# An antibody Fv against isonitrile hydratase

The starting design is an antibody Fv that sits across helices and loops of a bacterial isonitrile hydratase. All structures and binding outcomes here are computed predictions, not experimental measurements.

Target: MAKQKKAAVLIYPDFSNYEMSIAAAIFKNFEKEIVVFSAEKIPVDSEEGFHFIPDKTFEEFDIKEYDCLILPGMWCFPNVIEDERYIDFLRQFKGNKDITIGSISSSPILLAKAGVLEGRKYCVGLFEEDIDEYSFLNRNDIIKAPLVTDGNIITAFGSAYREFAIAVAQKLGFDCKEDWFSGIKKPIRPEDYTFYRIAEK

Starting design: VH: QVQLQQWGAGLLKPSETLSLTCAVYGGSLSGSLWSWIRQPPGKGLEWIGEIYRKNRTNYNPSLKSRVTMSVDTSKNQFSLKVSSVTAADTAVYFCARTRGSSREMDVWGKGTTVTVSS VL: QSVLTQPPSASGTPGQRVSISCSGSSSSIRSYMVWWYQQLPGTAPKLLIFFNIFRPSGVPDRFSGSKSGTSASLAISGLRSEDEADYYCAAMDRFSFLWVFGTGTKVTVL

Structure prediction before any mutation:
């Protein structure tokens, strides 16, 4: 059997854990290995107040072992964008068309600074005032839509974190349905919440 | 390098309207936020508000009923008006450039002293 | 309507470390990022620290910022006579983007 390649998930100070949680759940459902990377192997706090320990540092990354890269958003993005260790790591993906890259909320700014989004259409979850500040964010390439797919790169607003997870998983070839993790739909019907282990004959 | 030059009437009577102007040199108004801050004699700094482009403003709630900010893109200037002034409005008024992302006020005018007579 | 409280004064001799606190209630400062400004006598304020801990280019590394829950702090190590100034913290609400300056601290170099 061919060995399935891994998904790399980046974390950085104040990252938005919830934005990647559905993608992680889908990956585990399909037995996709997830490896968490950061600049240092020390605890990283999410914006929600969870404490994460990265599995590996960027120096331990071997691109041949991975077919997916996930970047969650971060509230205090200047902290991360000014740390060249994150940007230098991302530069290796410039021009790469083989690895699926999912970048949600504010995190497309990291890809843009690293040159990964050159020639691509994308969305980015930043205020207009923020976009004005960074010349490497070319407004002609920014699409005002909740999710944008351009070849191997998927970008999305944080509010589309469910659709983002599904789009990334489908790009990787996983058979996940578009209605997975859907919210409450009305009218509420008891039969939709009645489950049996044993199928009817 | 961006530089700010500010001017306006320095002596007012109660109930008049304070009007200050700040000119931007070495850069354009587009792409930044533009702020006004004041400092009463011997006291601390008070943020008055900011303007982005022409029509997006954010004002200190304690002052917003009396404050108007505007932009003149043809002259590369932005302005502050404070209506119905009293002695409490006596202060040095500063204009400043505010960065969009890191939010700091990184370039300041030299200040304009405004005195409201009793 | 938020208030950021600073001590009215602080002092030290050359070479000492001086710290300035900036505090509010636990609910008022928790969602805020903190900036620090230096104002030399008769001049406009100058930015020292942004986003709690970062120094802009040209600010000496003897100035440092920190933030813990309900309070923030500016530290000046290796105090010099040119550091005699007023120091203001400022915070911006992450949701309303409203600015508040702290009450100010006069640092005297003895």

Numbering is sequential along each chain. Binder residues are marked VH or VL, and unmarked residues are the target's.

VH faces an acidic helix: VH Leu33 rests on Glu129, VH Tyr52 and VH Arg53 engage Asp132, and VH Arg99 pairs with Glu133. VL covers Trp75, Cys76, Pro78, Asn79 and Phe127. Each variant is built on and compared with the baseline, the best design so far.

## VH loops at the acidic helix

Is glycine in place of VH Ser101 expected to increase affinity?

Result: Yes, a large increase is expected, and this becomes the baseline. Serine lay against Phe77 and Tyr134, hydrogen-bonding to the latter. Glycine instead bonds through its backbone to Asp130, while VH Ser102 reaches Pro78. Dropping the side chain probably lets the loop settle more comfortably.

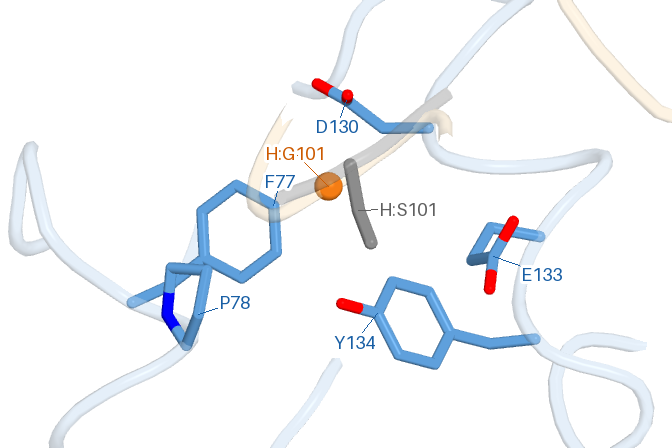
Glycine (orange) in place of VH Ser101 (gray), with target Phe77, Pro78, Asp130, Glu133 and Tyr134 (blue). Here and below, any dashes link polar atoms that lie close in one sampled model; a bond that most other predictions lack is treated as absent in the text.

Is binding lost with leucine in place of VH Gly100, tryptophan in place of VH Gly101 and tyrosine in place of VL Phe51?

Result: Yes, predicted binding declines sharply. No reliable pose emerges. The glycines lay near Asp130, where bulky replacements may not fit, though no single change can be blamed.

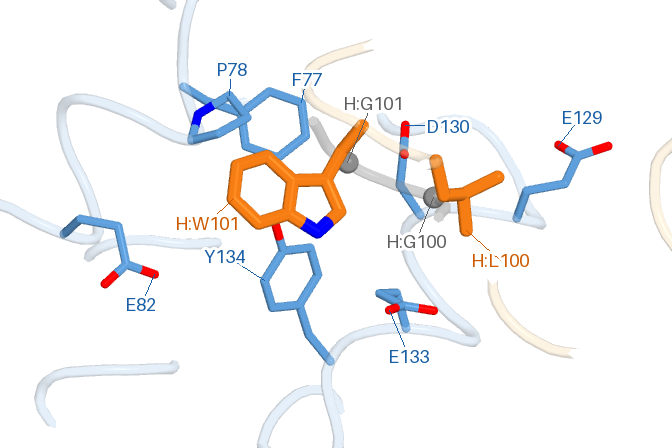
Leucine and tryptophan at VH 100 and 101, with Phe77, Asp130, Glu133 and Tyr134.

Is lysine in place of VH Leu33 better, worse or a tie?

Result: Far worse, by prediction. Leucine leaned on Glu129, and although lysine might seem a natural partner for glutamate, the variant cannot be placed with confidence. Nonpolar packing may matter more here than charge.

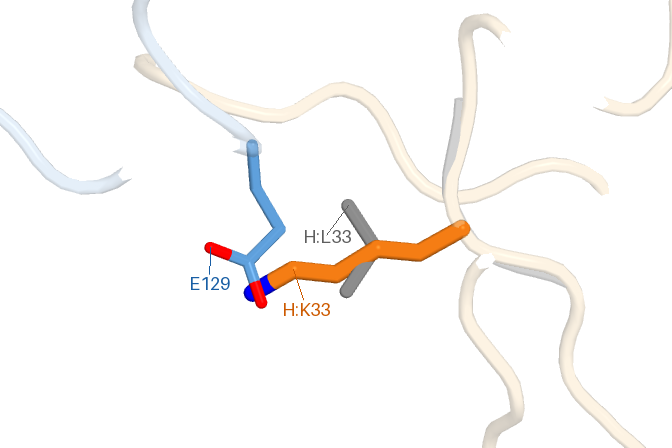
Lysine in place of VH Leu33, overlaid on the baseline pose, with Glu129.

Is it bad news to put serine in place of VH Gly100, lysine in place of VL Ile53 and serine in place of VL Asp93?

Result: No, good news: predicted binding rises, and all three changes carry forward. VH Ser100 hydrogen-bonds to Asp130 and, through its backbone, Glu133, which glycine only grazed. VL Lys53 forms a salt bridge with Asp14, where isoleucine had no lasting contact. VL 93 stays off the target. Some contacts go, including a bridge from VH Arg53 to Glu128, but the new polar pairings plausibly outweigh them. Their separate contributions are unknown.

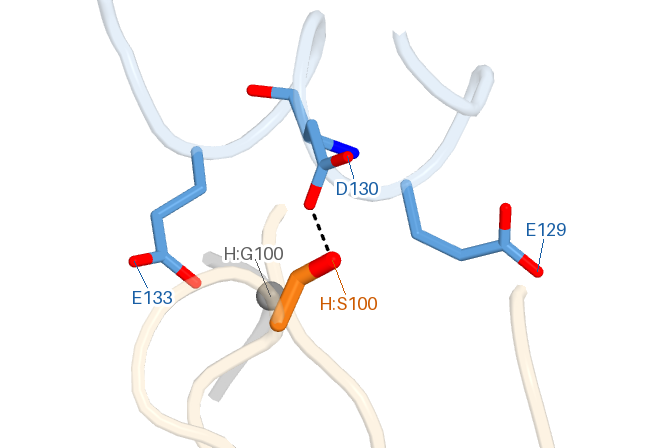
Serine in place of VH Gly100, with Glu129, Asp130 and Glu133.

## The rim of the interface

Is tyrosine in place of VH Arg103 expected to increase affinity?

Result: Yes, an increase is expected, and tyrosine joins the baseline. Arginine had no stable contact, and tyrosine only brushes Trp75 and Phe127, while nearby loop contacts with Asp130 and Glu133 thin out. A ring may suit these aromatic neighbours, but the contacts do not clearly explain the gain.

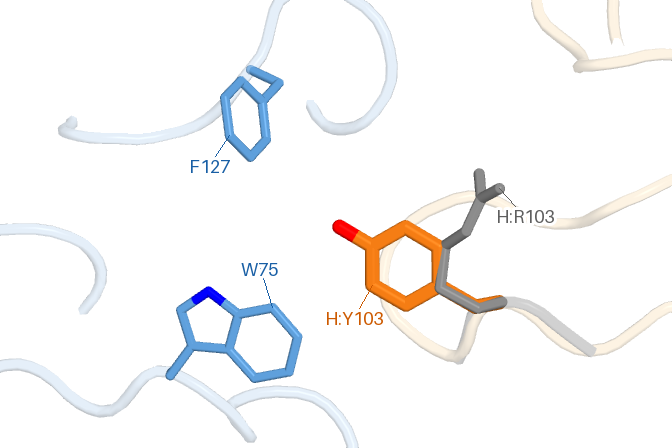
Tyrosine in place of VH Arg103, with Trp75 and Phe127.

Is binding lost with leucine in place of VH Asn58?

Result: No, it is predicted to be preserved. Neither side chain engages the target steadily, and the baseline keeps asparagine.

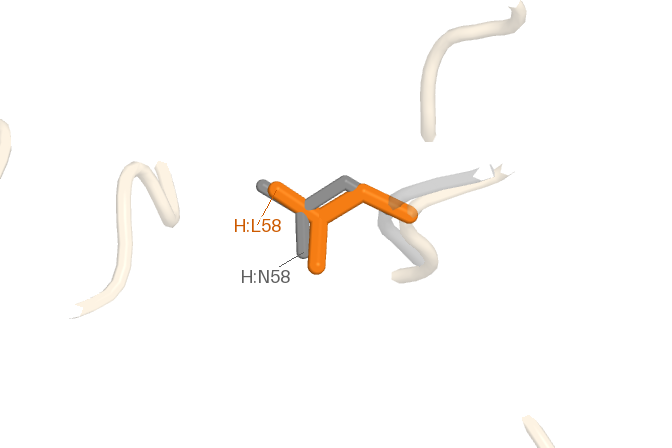
Leucine in place of VH Asn58, with no target residue nearby.

Better, worse or a tie: glycine in place of VH Arg53, glutamine in place of VL Arg94 and leucine in place of VL Phe97?

Result: Worse, as modelled. Glycine removes a like-charge encounter with Arg139 but also the salt bridge to Asp132, and VH Tyr52 stops packing against that aspartate. Glutamine still meets Trp75, whereas leucine loses the contact with Phe127. Any of these losses could contribute.

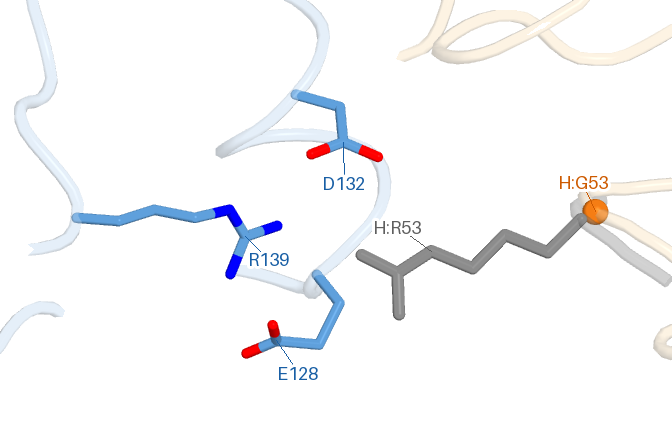
Glycine in place of VH Arg53, with Glu128, Asp132 and Arg139.

Is arginine in place of VL Tyr32 bad news for binding?

Result: No, the prediction is neutral, and the baseline stands. Neither residue holds a target contact, so the added charge apparently finds no partner.

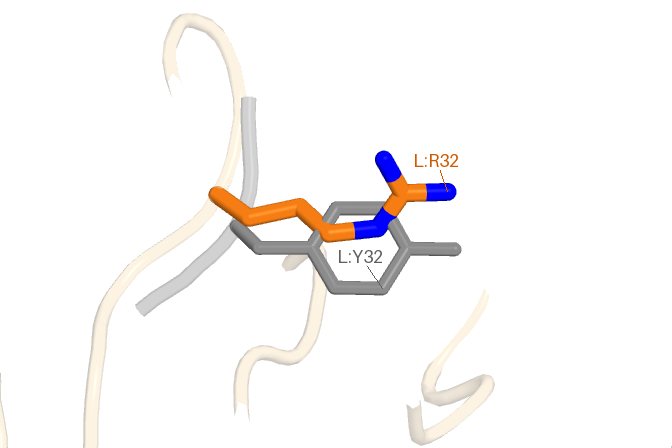
Arginine in place of VL Tyr32, with no target residue nearby.

Is leucine in place of VL Ile29 expected to increase affinity?

Result: No, about the same affinity is expected. These similar nonpolar residues both lack a lasting target contact, and isoleucine stays.

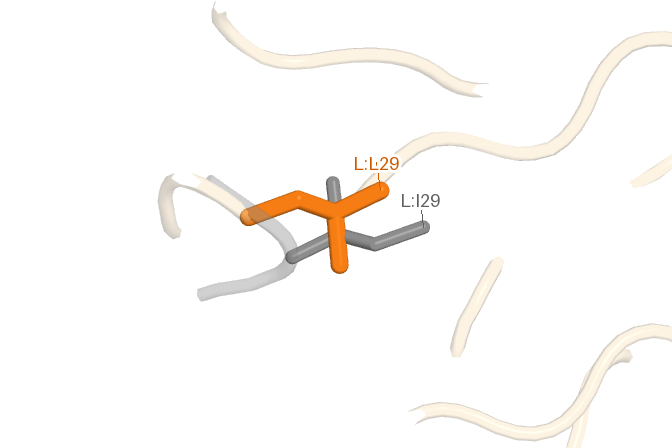
Leucine in place of VL Ile29, with no target residue nearby.

## The third VH loop and second VL loop

Is binding lost with leucine in place of VH Asn58, serine in place of VH Gly101 and tyrosine in place of VL Phe54?

Result: Yes, modelled binding falls steeply. Serine trades the Asp130 backbone bond for contacts with Phe77, Pro78, Glu133 and Tyr134. Tyrosine hydrogen-bonds to Asp14 but leaves Cys76, and the VL Lys53 salt bridge disappears. Leucine remains out of contact. The earlier single changes make serine a likelier cause than leucine, though tyrosine may contribute.

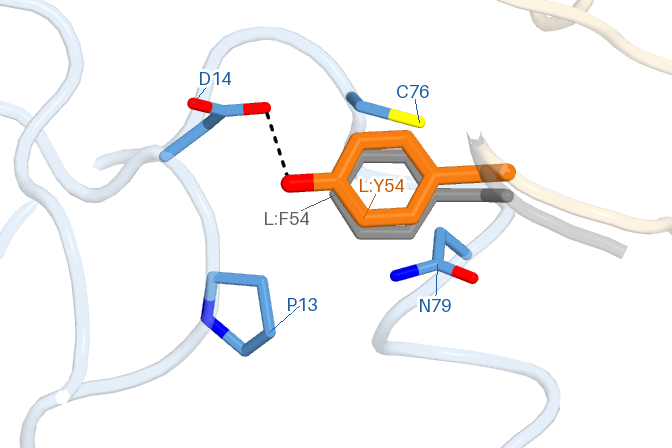
Tyrosine in place of VL Phe54, with Pro13, Asp14, Cys76 and Asn79.

Is valine in place of VH Gly101 better, worse or a tie?

Result: Far worse in predicted binding. Valine touches Phe77, Pro78, Glu133 and Tyr134, yet the Asp130 bond goes. So do the VL Lys53 bridge and the packing of VL Phe50 against Pro78 and VH Tyr52 against Asp132. A side chain here seems to gain local contacts by disturbing the wider fit.

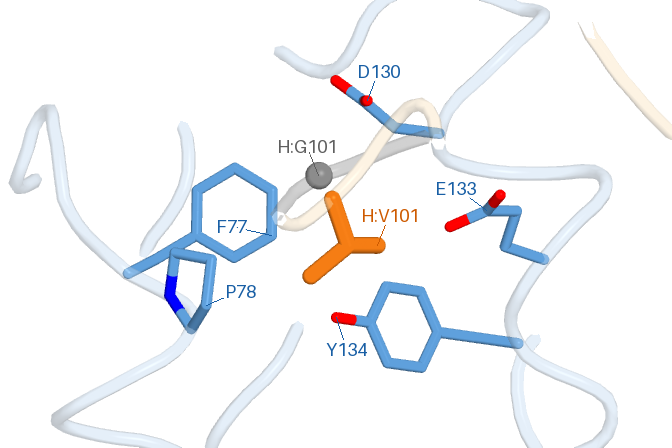
Valine in place of VH Gly101, with Phe77, Pro78, Asp130, Glu133 and Tyr134.

Is it bad news to put lysine in place of VH Arg53, serine in place of VH Gly101 and aspartate in place of VL Met33?

Result: Yes, computed binding suffers greatly. Lysine preserves the Asp132 bridge, but serine again gives up the Asp130 bond, and aspartate only skims Trp75, where methionine packed. Loop crowding and a charge beside an aromatic surface may both hurt.

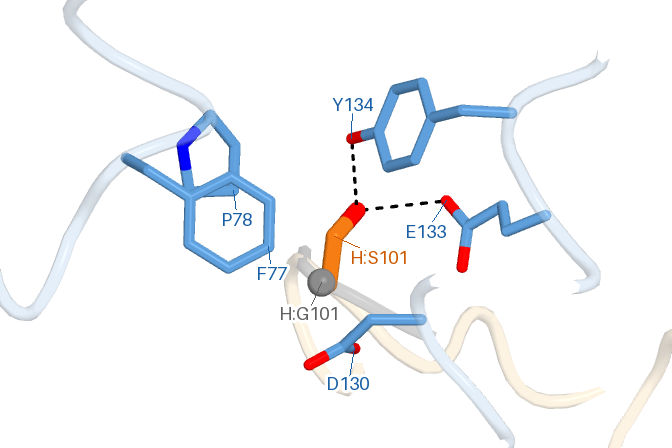
Serine in place of VH Gly101, with Phe77, Pro78, Asp130, Glu133 and Tyr134.

Is affinity expected to increase with glycine in place of VH Tyr52, lysine in place of VH Gly101 and leucine in place of VL Phe51?

Result: No, a large decrease is expected. Removing tyrosine sacrifices hydrogen bonds to Asp132 and the Glu128 backbone, and leucine keeps Cys76 but loses Trp75. Lysine presses against Phe77, Pro78 and Tyr134 while retaining the Asp130 bond, so that bond alone appears insufficient.

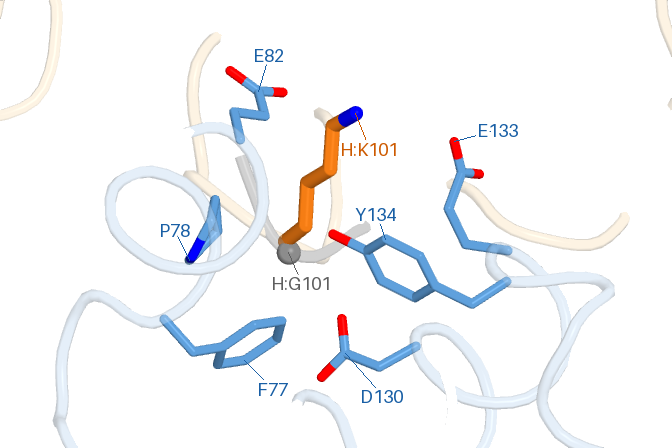
Lysine in place of VH Gly101, with Phe77, Pro78, Asp130 and Tyr134.

Is binding lost with alanine in place of VH Gly101, tyrosine in place of VL Phe50 and tryptophan in place of VL Phe54?

Result: Yes, predicted binding declines. Alanine's backbone bonds to Glu133 instead of Asp130, and the framework tyrosine has only a loose hold on Pro78 and Asn79. Tryptophan bonds to Asp14 but leaves Cys76, and the VL Lys53 bridge goes. Even a methyl group may crowd VH 101, although its effect is not isolated.

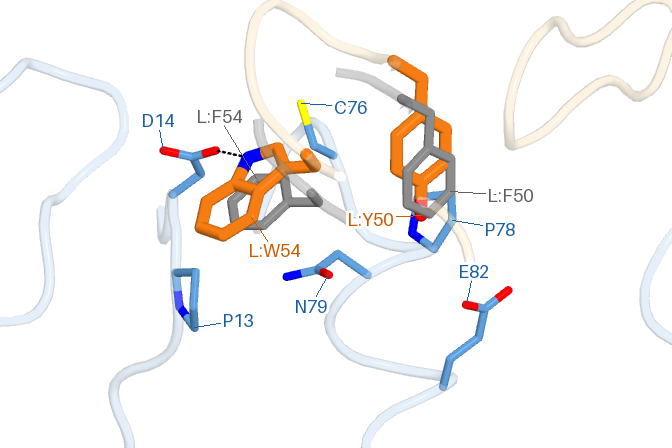
Tyrosine and tryptophan at VL 50 and 54, with Asp14, Cys76, Pro78 and Asn79.

Better, worse or a tie: arginine in place of VH Tyr52, isoleucine in place of VH Gly101 and tyrosine in place of VL Phe51?

Result: Far worse, by prediction, with no dependable pose to inspect. Branched isoleucine may behave like valine, and losing the tyrosine that gripped Glu128, Glu129 and Asp132 could add to the cost.

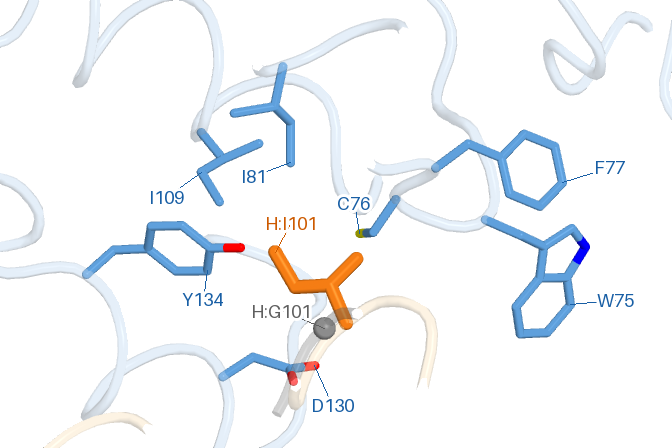
Isoleucine in place of VH Gly101, with Trp75, Phe77, Asp130 and Tyr134.

Is histidine in place of VH Ser100 bad news for binding?

Result: Yes, modelled binding suffers heavily. Histidine still meets Glu129 and Glu133 but lacks serine's hydrogen bonds to Asp130. VH Leu33 also leaves Glu129 and VL Phe50 leaves Pro78, suggesting that the ring is too large.

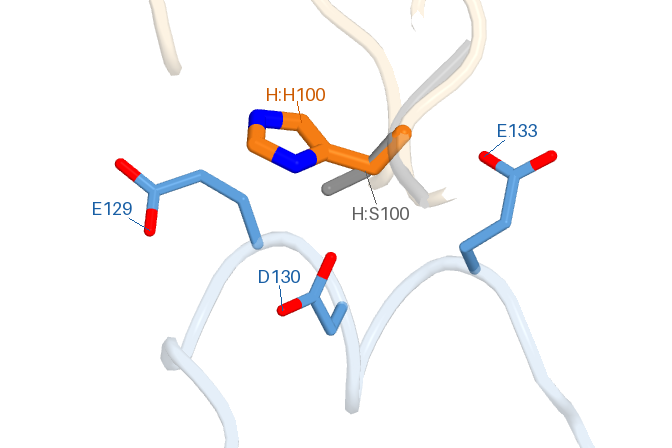
Histidine in place of VH Ser100, with Glu129, Asp130 and Glu133.

## The whole interface

The best design carries VH Ser100, VH Gly101, VH Tyr103, VL Lys53 and VL Ser93. It is predicted to bind far better than the start, with a confidently modelled interface.

Final design: VH: QVQLQQWGAGLLKPSETLSLTCAVYGGSLSGSLWSWIRQPPGKGLEWIGEIYRKNRTNYNPSLKSRVTMSVDTSKNQFSLKVSSVTAADTAVYFCARTRSGSYEMDVWGKGTTVTVSS VL: QSVLTQPPSASGTPGQRVSISCSGSSSSIRSYMVWWYQQLPGTAPKLLIFFNKFRPSGVPDRFSGSKSGTSASLAISGLRSEDEADYYCAAMSRFSFLWVFGTGTKVTVL

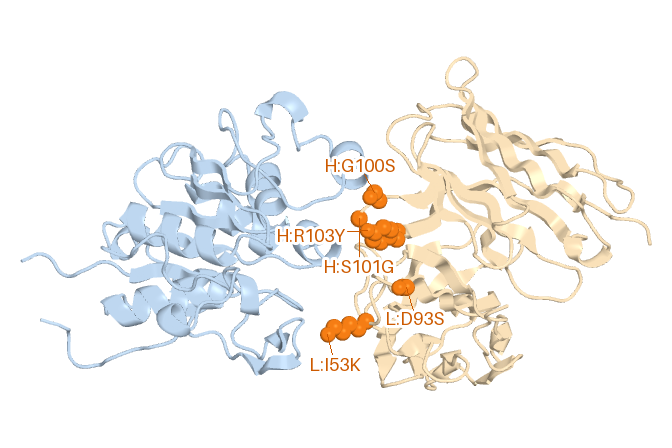
The final complex, with the target pale blue, the binder pale orange and changed side chains as orange spheres.

At the acidic helix, the predictions favor a compact loop, with small, hydrogen-bonding serine at VH 100 and glycine at VH 101. Around it, they favor nonpolar leucine at VH 33, tyrosine at VH 52 and VH 103, and positive charges at VH 53 and VH 99, facing Asp132 and Glu133.

On VL, where the evidence comes from combined changes, they favor phenylalanines at 50, 51, 54 and 97, methionine at 33 against Trp75, and lysine at 53 opposite Asp14.

The predictions argue against bulk at VH 100, any tested side chain at VH 101, lysine at VH 33 and trimming the contacting aromatic rings. Extra contacts at one position seem to be a poor trade when they loosen the rest of the interface.